# An antibody Fv against the helical face of a LuxR-type regulator

The binder covered a largely helical surface of a LuxR C-terminal-related transcriptional regulator from Actinomycetes, where small polar residues lay among arginines, lysines and a few glutamates.

Target sequence: MSTNSRTASLDAPALSPRERQIMIEWILSDRKSDVCGKLHIAPGTMNSHLSRIREKYDRVGRPAPTKAALLARALQDGYLDLHQL

Starting Fv: VH: EVQLQESGPSLVKPSQTLSLTCSVTGDSVTRGFWSWIRKFPGNKLEYMGYIDDDGETTYHPSLKSRISITRDTSKNQYYLQLNSVTTEDTATYYCASIKRSVWGAGTTVTVSS VL: DIVLTQSPATLSVTPGDSVSLSCRASQSVDEYLHWYQQKSHESPRLLIKYASESVSGIPSRFSGSGSGTDFTLSINSVETEDFGMYFCQQNDDDPTTFGGGTKLEIK

Predicted complex (target, then binder):
């Protein structure tokens, strides 16, 4: 139940748990290498998942071409709270 | 409308460096990921590596010690260098943009004395 | 490295037959599995992306299914232009890898 007078919901992309994890960690990190180190994944793995994440957002009409746009999407979709930044 | 074309020598001697050029038209080489892929005799494909929009490279681990992928934004080209080649590097080499689903026609390189 | 095992190595069929090509991954690749066609003297052509998603310009007789480790490319009513090599490719984990291929040939 929303207390916000703007109650329209946004279409959510169908992100897998791994995609959501990579998105969040990328948003919270300065360098891709830090994400790779934390998640124990290779750079190409991270790149393929980021590419897919952006494609899924494109499909629902909510493009996320930059890290700033990804942050906005994560906040909109409740994946992150502002205090976590 | 994006097109990729490989160019370079068709014959390279063992221990030499293989150098190939990919000429890109219809989009900027600074946008997205630009890959090199090769097909060996016997139809085995190997993804060699790519250069991304930030100019950073990612290479197949087995090639990392002798591969280099670079680009020249003024010419809208990107390049493959493979050092210390052997006859096992004989293959058809493709440049490709996988996200755009565009491949060059391929260039066959034979490594032979 | 994630190994993609394609079977059969060769599939001999008559035009009009419906066929299925198998690709099995050595560990889960989720939906990050793609199918390519390569005819003689041509570069590879993407047929199916992310296991089952259609690609613009590809005939609807091509379809894909599966997730995780077991994937299938289906060709409904094979046409003469469909003969050639078929490869699966994963980009879920580095290094990106290809299967060994299935040759589709006329019986």
């Amino acid at each position: 139940m929303s207390t916000n007078s703007r109650t329209a919901s946004l279409d959510a992309p169908a992100l897998s748990p791994r995609e959501r994890q990579i998105m969040i960690e990328w948003i919270l990190s300065d360098r891709k290498s830090d994400v790779c180190g934390k998640l124990h994944i290779a750079p190409g793995t991270m790149n393929s998942h980021l590419s897919r994440i952006r494609e899924k957002y494109d499909r629902v009409g909510r493009p996320a071409p930059t890290k700033a746009a990804l942050l906005a999407r994560a906040l909109q979709d409740g994946y992150l709270d502002l205090h976590q930044l | 409308e994006v097109q990729l074309q490989e160019s370079g020598p068709s014959l390279v001697k063992p221990s030499q460096t293989l150098s190939l050029t990919c000429s890109v038209t219809g989009d900027s080489v600074t946008r997205g990921f630009w890959s090199w892929i090769r097909k060996f005799p016997g139809n085995k494909l190997e993804y060699m590596g790519y250069i991304d929009d930030d100019g950073e490279t990612t290479y197949h681990p087995s090639l990392k010690s002798r591969i280099s992928i670079t680009r020249d934004t003024s010419k809208n080209q990107y390049y493959l260098q493979l050092n210390s080649v052997t006859t096992e590097d004989t293959a058809t080499y493709y440049c490709a943009s996988i996200k755009r689903s565009v491949w060059g026609a391929g260039t066959t390189v034979t490594v032979s004395s | 490295d994630i190994v993609l095992t394609q079977s059969p190595a060769t599939l001999s069929v008559t035009p009009g037959d419906s066929v299925s090509l198998s690709c099995r991954a050595s560990q889960s690749v989720d939906e990050y599995l793609h199918w390519y066609q390569q005819k003689s003297h041509e570069s590879p052509r993407l047929l199916i992306k992310y296991a089952s998603e259609s690609v613009s310009g590809i005939p609807s007789r091509f379809s894909g299914s599966g997730s995780g480790t077991d994937f299938t490319l289906s060709i409904n009513s094979v046409e003469t232009e469909d003969f050639g090599m078929y490869f699966c490719q994963q980009n879920d984990d580095d290094p990106t890898t290809f299967g060994g291929g299935t040759k589709l040939e006329i019986k």

All structures and binding effects here were computed, not measured. HC and LC mark the binder's heavy and light chains, each numbered sequentially. Each candidate was built on and compared with the parent, the best design up to that point.

## LC p.Tyr32Phe + p.Asp92Glu

The predicted interface was more stable after these edits, and the candidate became the parent. In CDR-L1, removing the hydroxyl of LC Tyr32 cost a hydrogen bond to target Glu19, but the ring stayed against target His49 and Arg52 and added Ser48. In CDR-L3, LC Glu92 kept the salt bridge to target Arg18, packed against His49 instead of hydrogen-bonding to it, and took over a backbone bond to Thr45 from LC Asp94. HC Asp54 also gained a salt bridge to target Lys32. Closer packing may have helped, though neither edit was isolated.

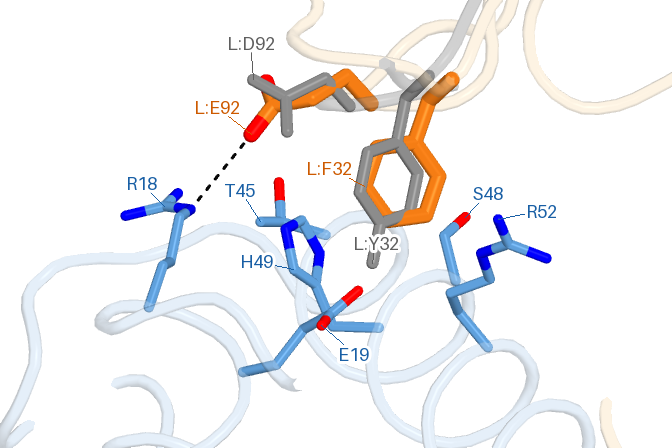
LC p.Tyr32Phe + p.Asp92Glu near target Arg18, Glu19, His49 and Arg52, with old side chains gray, new ones orange and target residues blue. Dashes in these pictures mark polar contacts in a single prediction; the text goes by what most predictions agree on, which may be fewer bonds.

## HC p.Phe33Met + p.Asp52Tyr + LC p.Glu31Asp

With these edits in place, the binder was predicted to bind far worse, and the parent stayed. HC Phe33 in CDR-H1 had rested on target Asn47, HC Asp52 in CDR-H2 had grazed Lys32 and Asn47, and LC Glu31 in CDR-L1 had paired with Arg52 and Lys56. No reliable pose emerged, leaving the lost ring, added bulk and shortened acid all as possible causes.

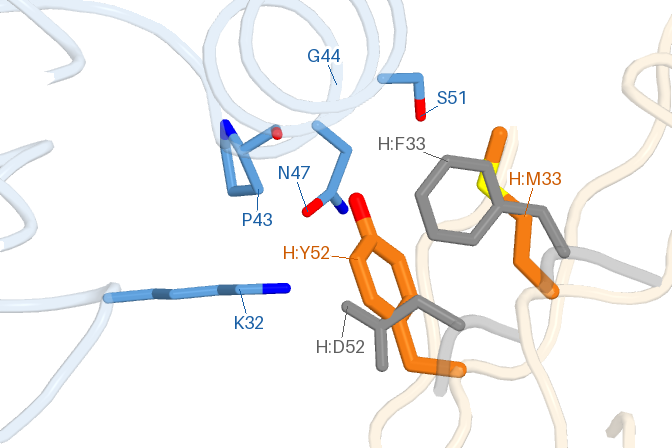
HC p.Phe33Met + p.Asp52Tyr, laid on the parent's pose near target Lys32 and Asn47.

## HC p.Asp54Pro + LC p.Phe32Trp + p.Glu92Ile

This candidate fell far short of the parent in prediction and was dropped. Its placement was uncertain, but it had lost the acids that paired with target Lys32 and Arg18. Tryptophan may also have been too bulky where LC Phe32 met target Ser48, His49 and Arg52.

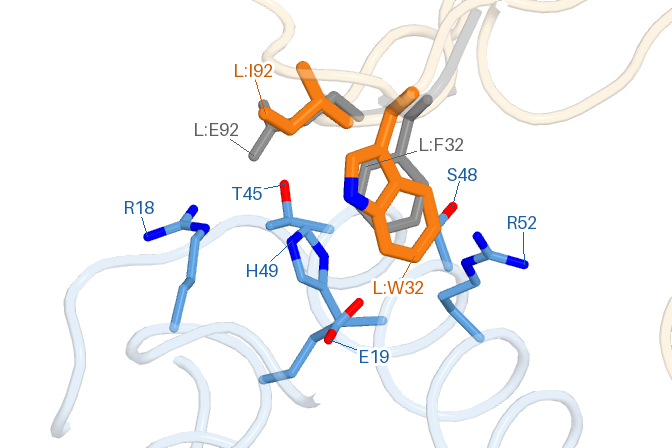
LC p.Phe32Trp + p.Glu92Ile, laid on the parent's pose near target Arg18, His49 and Arg52.

## LC p.Asn91Asp + p.Glu92Asp

The modelled interface was less stable, so the parent was kept. In CDR-L3, LC Asp91 retained the backbone hydrogen bond to target Ser48 but lost asparagine's side-chain bond. LC Asp92 regained the hydrogen bond to target His49 but left Arg18 unpaired. Aspartate had reached that arginine in the starting design, so length alone was no explanation; the new neighbouring charge may have disturbed the loop.

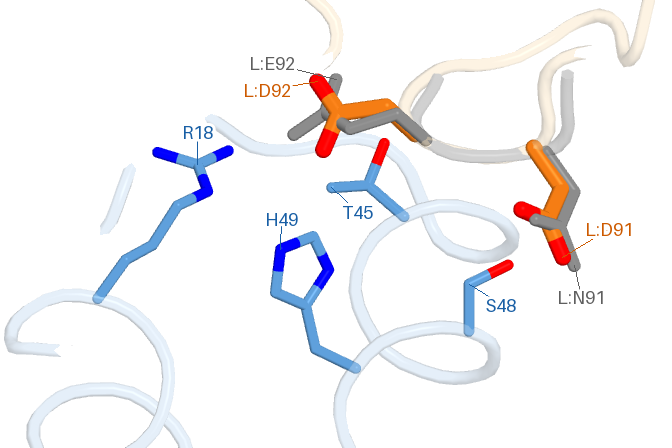
LC p.Asn91Asp + p.Glu92Asp near target Arg18, Ser48 and His49.

## LC p.Asp30Asn + p.Tyr50Asp

With this pair, predicted binding was far worse, no dependable pose was found, and the parent remained. LC Asp30 in CDR-L1 had only brushed target Arg18, whereas LC Tyr50 in CDR-L2 had packed against Arg52. Aromatic rings offer arginine a broad, flat surface, which aspartate probably could not replace despite its complementary charge.

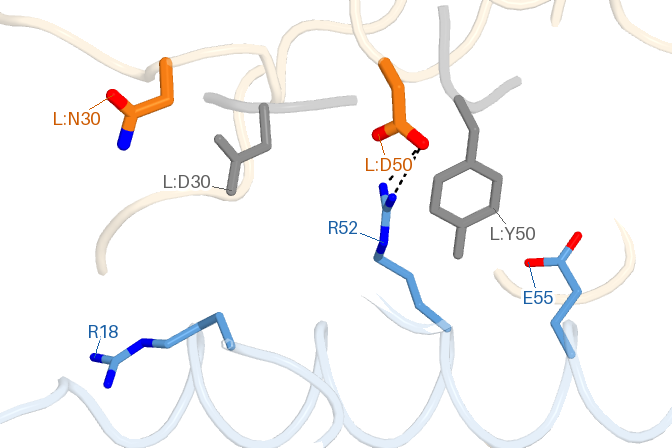
LC p.Asp30Asn + p.Tyr50Asp near target Arg18, Arg52 and Glu55.

## HC p.Phe33Tyr + p.Ile98Tyr + p.Arg100Gly

This candidate outperformed the parent in prediction and replaced it. HC Tyr33 kept the packing against target Asn47 and added a hydrogen bond to it. In CDR-H3, HC Ile98 had made no lasting contact, but tyrosine reached target Ser48 and Ser51 and hydrogen-bonded to the Ser48 backbone. HC position 100 made no steady contact before or after.

Nearby, HC Asp53 gained a salt bridge to target Arg54, HC Asp54 lost its bridge to Lys32, and LC Asn91 settled against Ser48. Tyrosine plausibly suited this polar patch because it could both pack and hydrogen-bond, although the edits shared the credit.

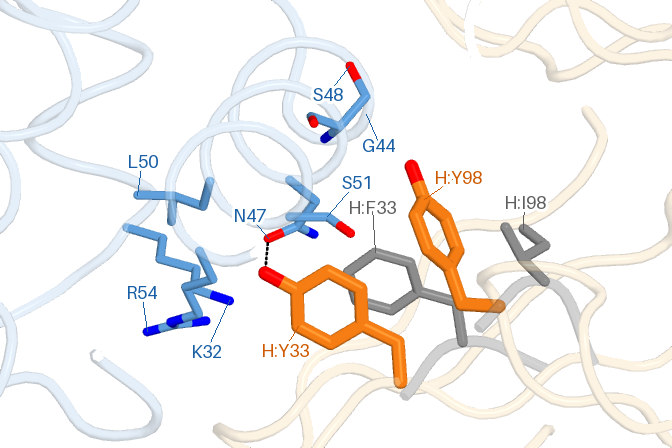
HC p.Phe33Tyr + p.Ile98Tyr near target Asn47, Ser48 and Ser51.

## HC p.Tyr50Asp + LC p.Tyr50His

The computed interface was far less stable, and the parent stood. HC Tyr50 in CDR-H2 had packed against and hydrogen-bonded to target Asn47; aspartate did neither. LC His50 still met target Arg52 but lost tyrosine's contact with Glu55. The pose shifted, breaking the HC Tyr33 hydrogen bond to target Asn47 and the salt bridges of HC Asp52 and Asp53 to Lys32 and Arg54. The larger rings may therefore have held their neighbours in position.

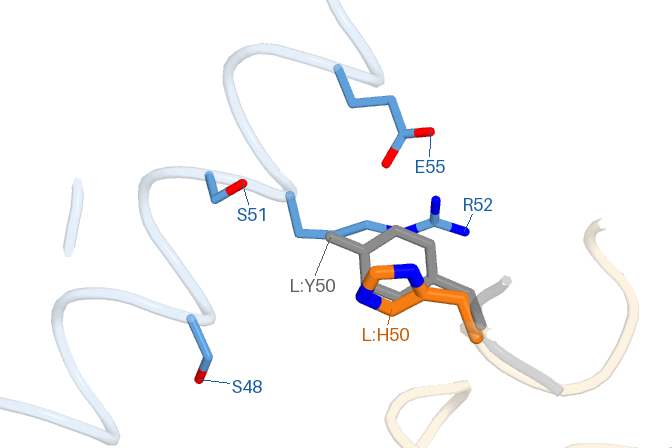
LC p.Tyr50His near target Arg52 and Glu55.

## LC p.Asp93Arg + p.Asp94Leu

Carrying these CDR-L3 edits, the binder was expected to bind far worse and was set aside without a credible pose. LC Asp93 had hydrogen-bonded to target Thr45, while LC Asp94 had touched Ala42 and bonded to the Gly44 backbone. Leucine could not accept that bond, and arginine may have been repelled by the basic surface.

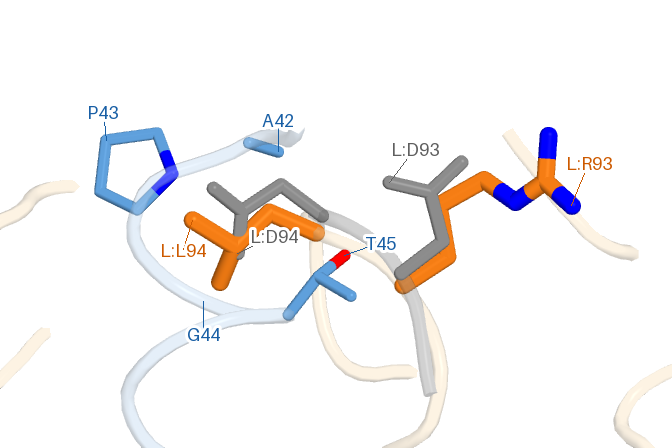
LC p.Asp93Arg + p.Asp94Leu, laid on the parent's pose near target Ala42, Gly44 and Thr45.

## LC p.Tyr50Asp + p.Glu92His

The prediction put this candidate far below the parent, which was retained. The edits removed the ring lying against target Arg52 and Glu55 and the acid paired with Arg18. Either loss could have mattered, and the pose was too uncertain to show new contacts.

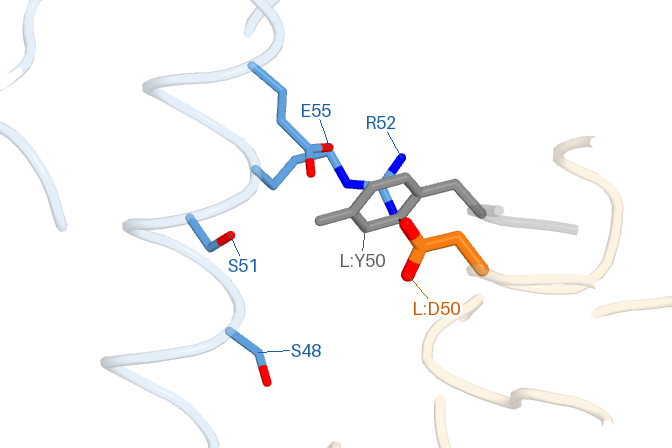
LC p.Tyr50Asp near target Arg52 and Glu55.

## HC p.Tyr33Phe + p.Tyr98Ile + p.Lys99Leu

The predicted interface was less stable, leaving the parent in place. HC Phe33 still packed against target Asn47 but could not hydrogen-bond, HC Ile98 no longer reached Ser48 or Ser51, and HC Leu99 lost lysine's contact with Glu55. LC Asn91 exchanged packing for a hydrogen bond at target Ser48. The reversal supported a role for the tyrosines, though removing the lysine confounded it.

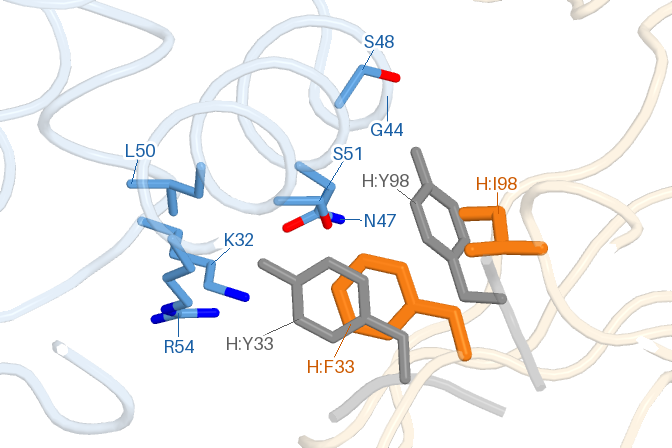
HC p.Tyr33Phe + p.Tyr98Ile near target Asn47, Ser48 and Ser51.

## HC p.Arg31Gln + p.Thr58Ile + LC p.Lys49Arg

With these edits, predicted binding was about the same, and the parent was kept. HC position 31 in CDR-H1 lost a glancing contact with target Pro65, and HC position 58 in CDR-H2 remained peripheral near Pro43. In the framework, LC Arg49 preserved lysine's salt bridge to target Glu55, suggesting that either base would serve. A like-charge approach between LC Glu53 and target Glu55 disappeared without evident benefit.

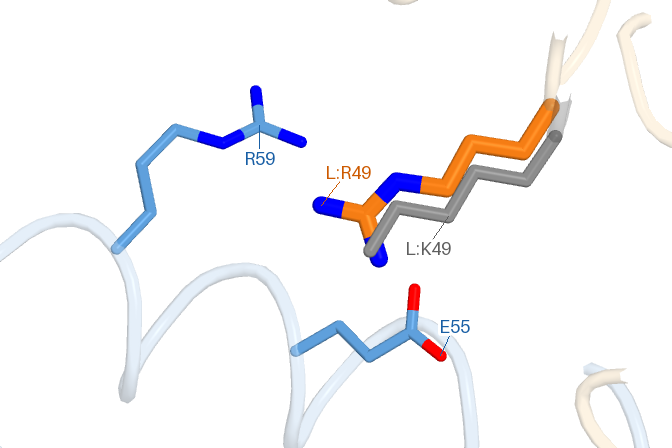
LC p.Lys49Arg near target Glu55 and Arg59.

## HC p.Tyr50Trp + LC p.Tyr50Lys

This candidate greatly underperformed the parent in prediction and was discarded, with no trustworthy pose. HC Trp50 offered a larger ring but no hydroxyl for target Asn47. LC Lys50 put a flexible cation where a ring had met target Arg52. Poor fit and repulsion were both plausible.

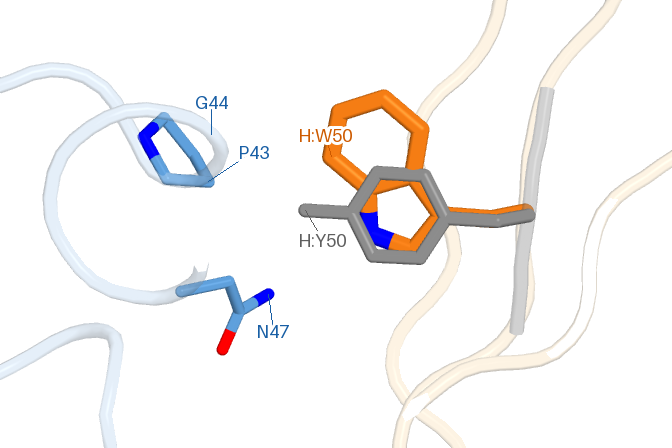
HC p.Tyr50Trp, laid on the parent's pose near target Pro43, Gly44 and Asn47.

## HC p.Asp53Tyr + LC p.Tyr50Lys + p.Asp94Asn

The modelled interface was far less stable, and the parent held. The binder adopted a different pose. HC Tyr53 in CDR-H2 met target Gln21 and Ile41, replacing salt bridges to Lys32 and Arg54. LC Lys50 left target Arg52 and Glu55 and only grazed Ser33, while LC Asn94 touched Gly44 without the hydrogen bond. The new contacts apparently did not compensate for the old.

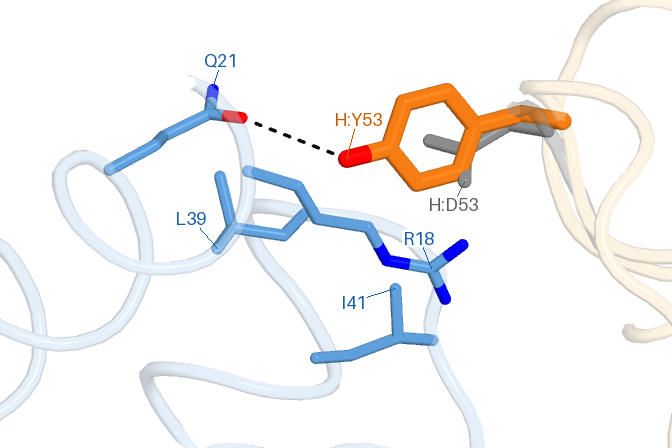
HC p.Asp53Tyr near target Gln21 and Ile41, with the parent laid on the new pose.

## LC p.Glu31Ile + p.Tyr50Arg

With both edits, computed binding was far worse, no pose was convincing, and the parent stayed. LC Ile31 removed an unfavourable charge near target Glu19, but also the salt bridge to Arg52. LC Arg50 replaced the ring beside that same arginine with a positive charge. Target Arg52 thus probably lost both partners.

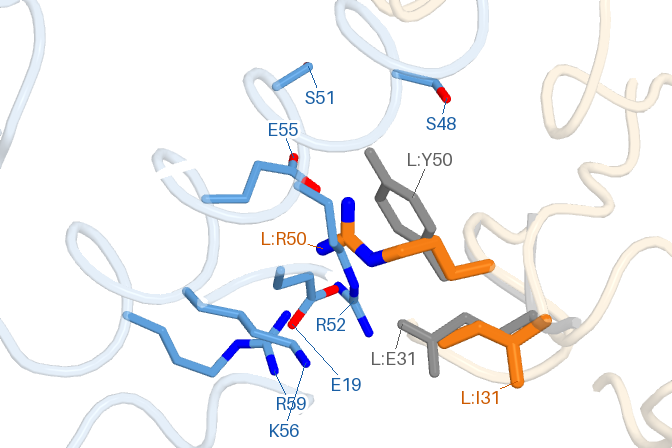
LC p.Glu31Ile + p.Tyr50Arg, laid on the parent's pose near target Glu19, Arg52 and Glu55.

## HC p.Tyr33Phe + LC p.Asn91Ser

This candidate trailed the parent by a large predicted margin and was not kept. HC Phe33 again lost the hydrogen bond to target Asn47, and the smaller LC Ser91 kept its backbone bond to Ser48 but not the packing. HC Tyr50 also stopped packing against target Asn47, and HC Asp52 and Asp53 lost their respective bridges to Lys32 and Arg54. Small changes at the centre seemed to loosen the surrounding contacts.

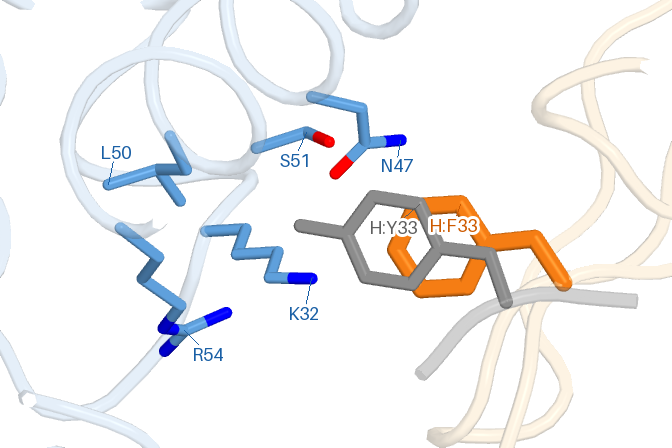
HC p.Tyr33Phe near target Lys32, Asn47 and Arg54.

## The final design and what the target wanted

The best design carried HC p.Phe33Tyr + p.Ile98Tyr + p.Arg100Gly and LC p.Tyr32Phe + p.Asp92Glu. It was predicted to bind far better than the starting Fv, with a confidently modelled interface.

Final Fv: VH: EVQLQESGPSLVKPSQTLSLTCSVTGDSVTRGYWSWIRKFPGNKLEYMGYIDDDGETTYHPSLKSRISITRDTSKNQYYLQLNSVTTEDTATYYCASYKGSVWGAGTTVTVSS VL: DIVLTQSPATLSVTPGDSVSLSCRASQSVDEFLHWYQQKSHESPRLLIKYASESVSGIPSRFSGSGSGTDFTLSINSVETEDFGMYFCQQNEDDPTTFGGGTKLEIK

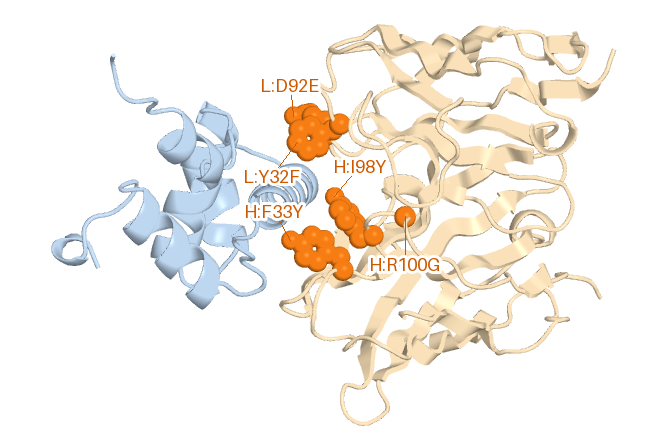
The final complex, with the target pale blue, the binder pale orange and side chains differing from the start as orange spheres.

The predictions favoured an aromatic centre: tyrosines at HC 33 and 50 for target Asn47, tyrosine at HC 98 for Ser48 and Ser51, and LC Phe32 and Tyr50 against Arg52, with LC Asn91 beside Ser48.

Around it, they favoured complementary charges. HC Asp52 and Asp53 served target Lys32 and Arg54, LC Glu31 and Glu53 served Arg52 and Arg59, LC Glu92 met Arg18, and a base at LC 49 met Glu55. LC Asp93 and Asp94 supplied hydrogen bonds to target Thr45 and Gly44.

The predictions disfavoured stripping those acids, swapping the central rings for tryptophan or smaller residues, and changing LC Asn91. Every candidate replacing LC Tyr50 fared far worse, whatever the new charge. Because edits always came in combination, these preferences remained inferences about individual positions.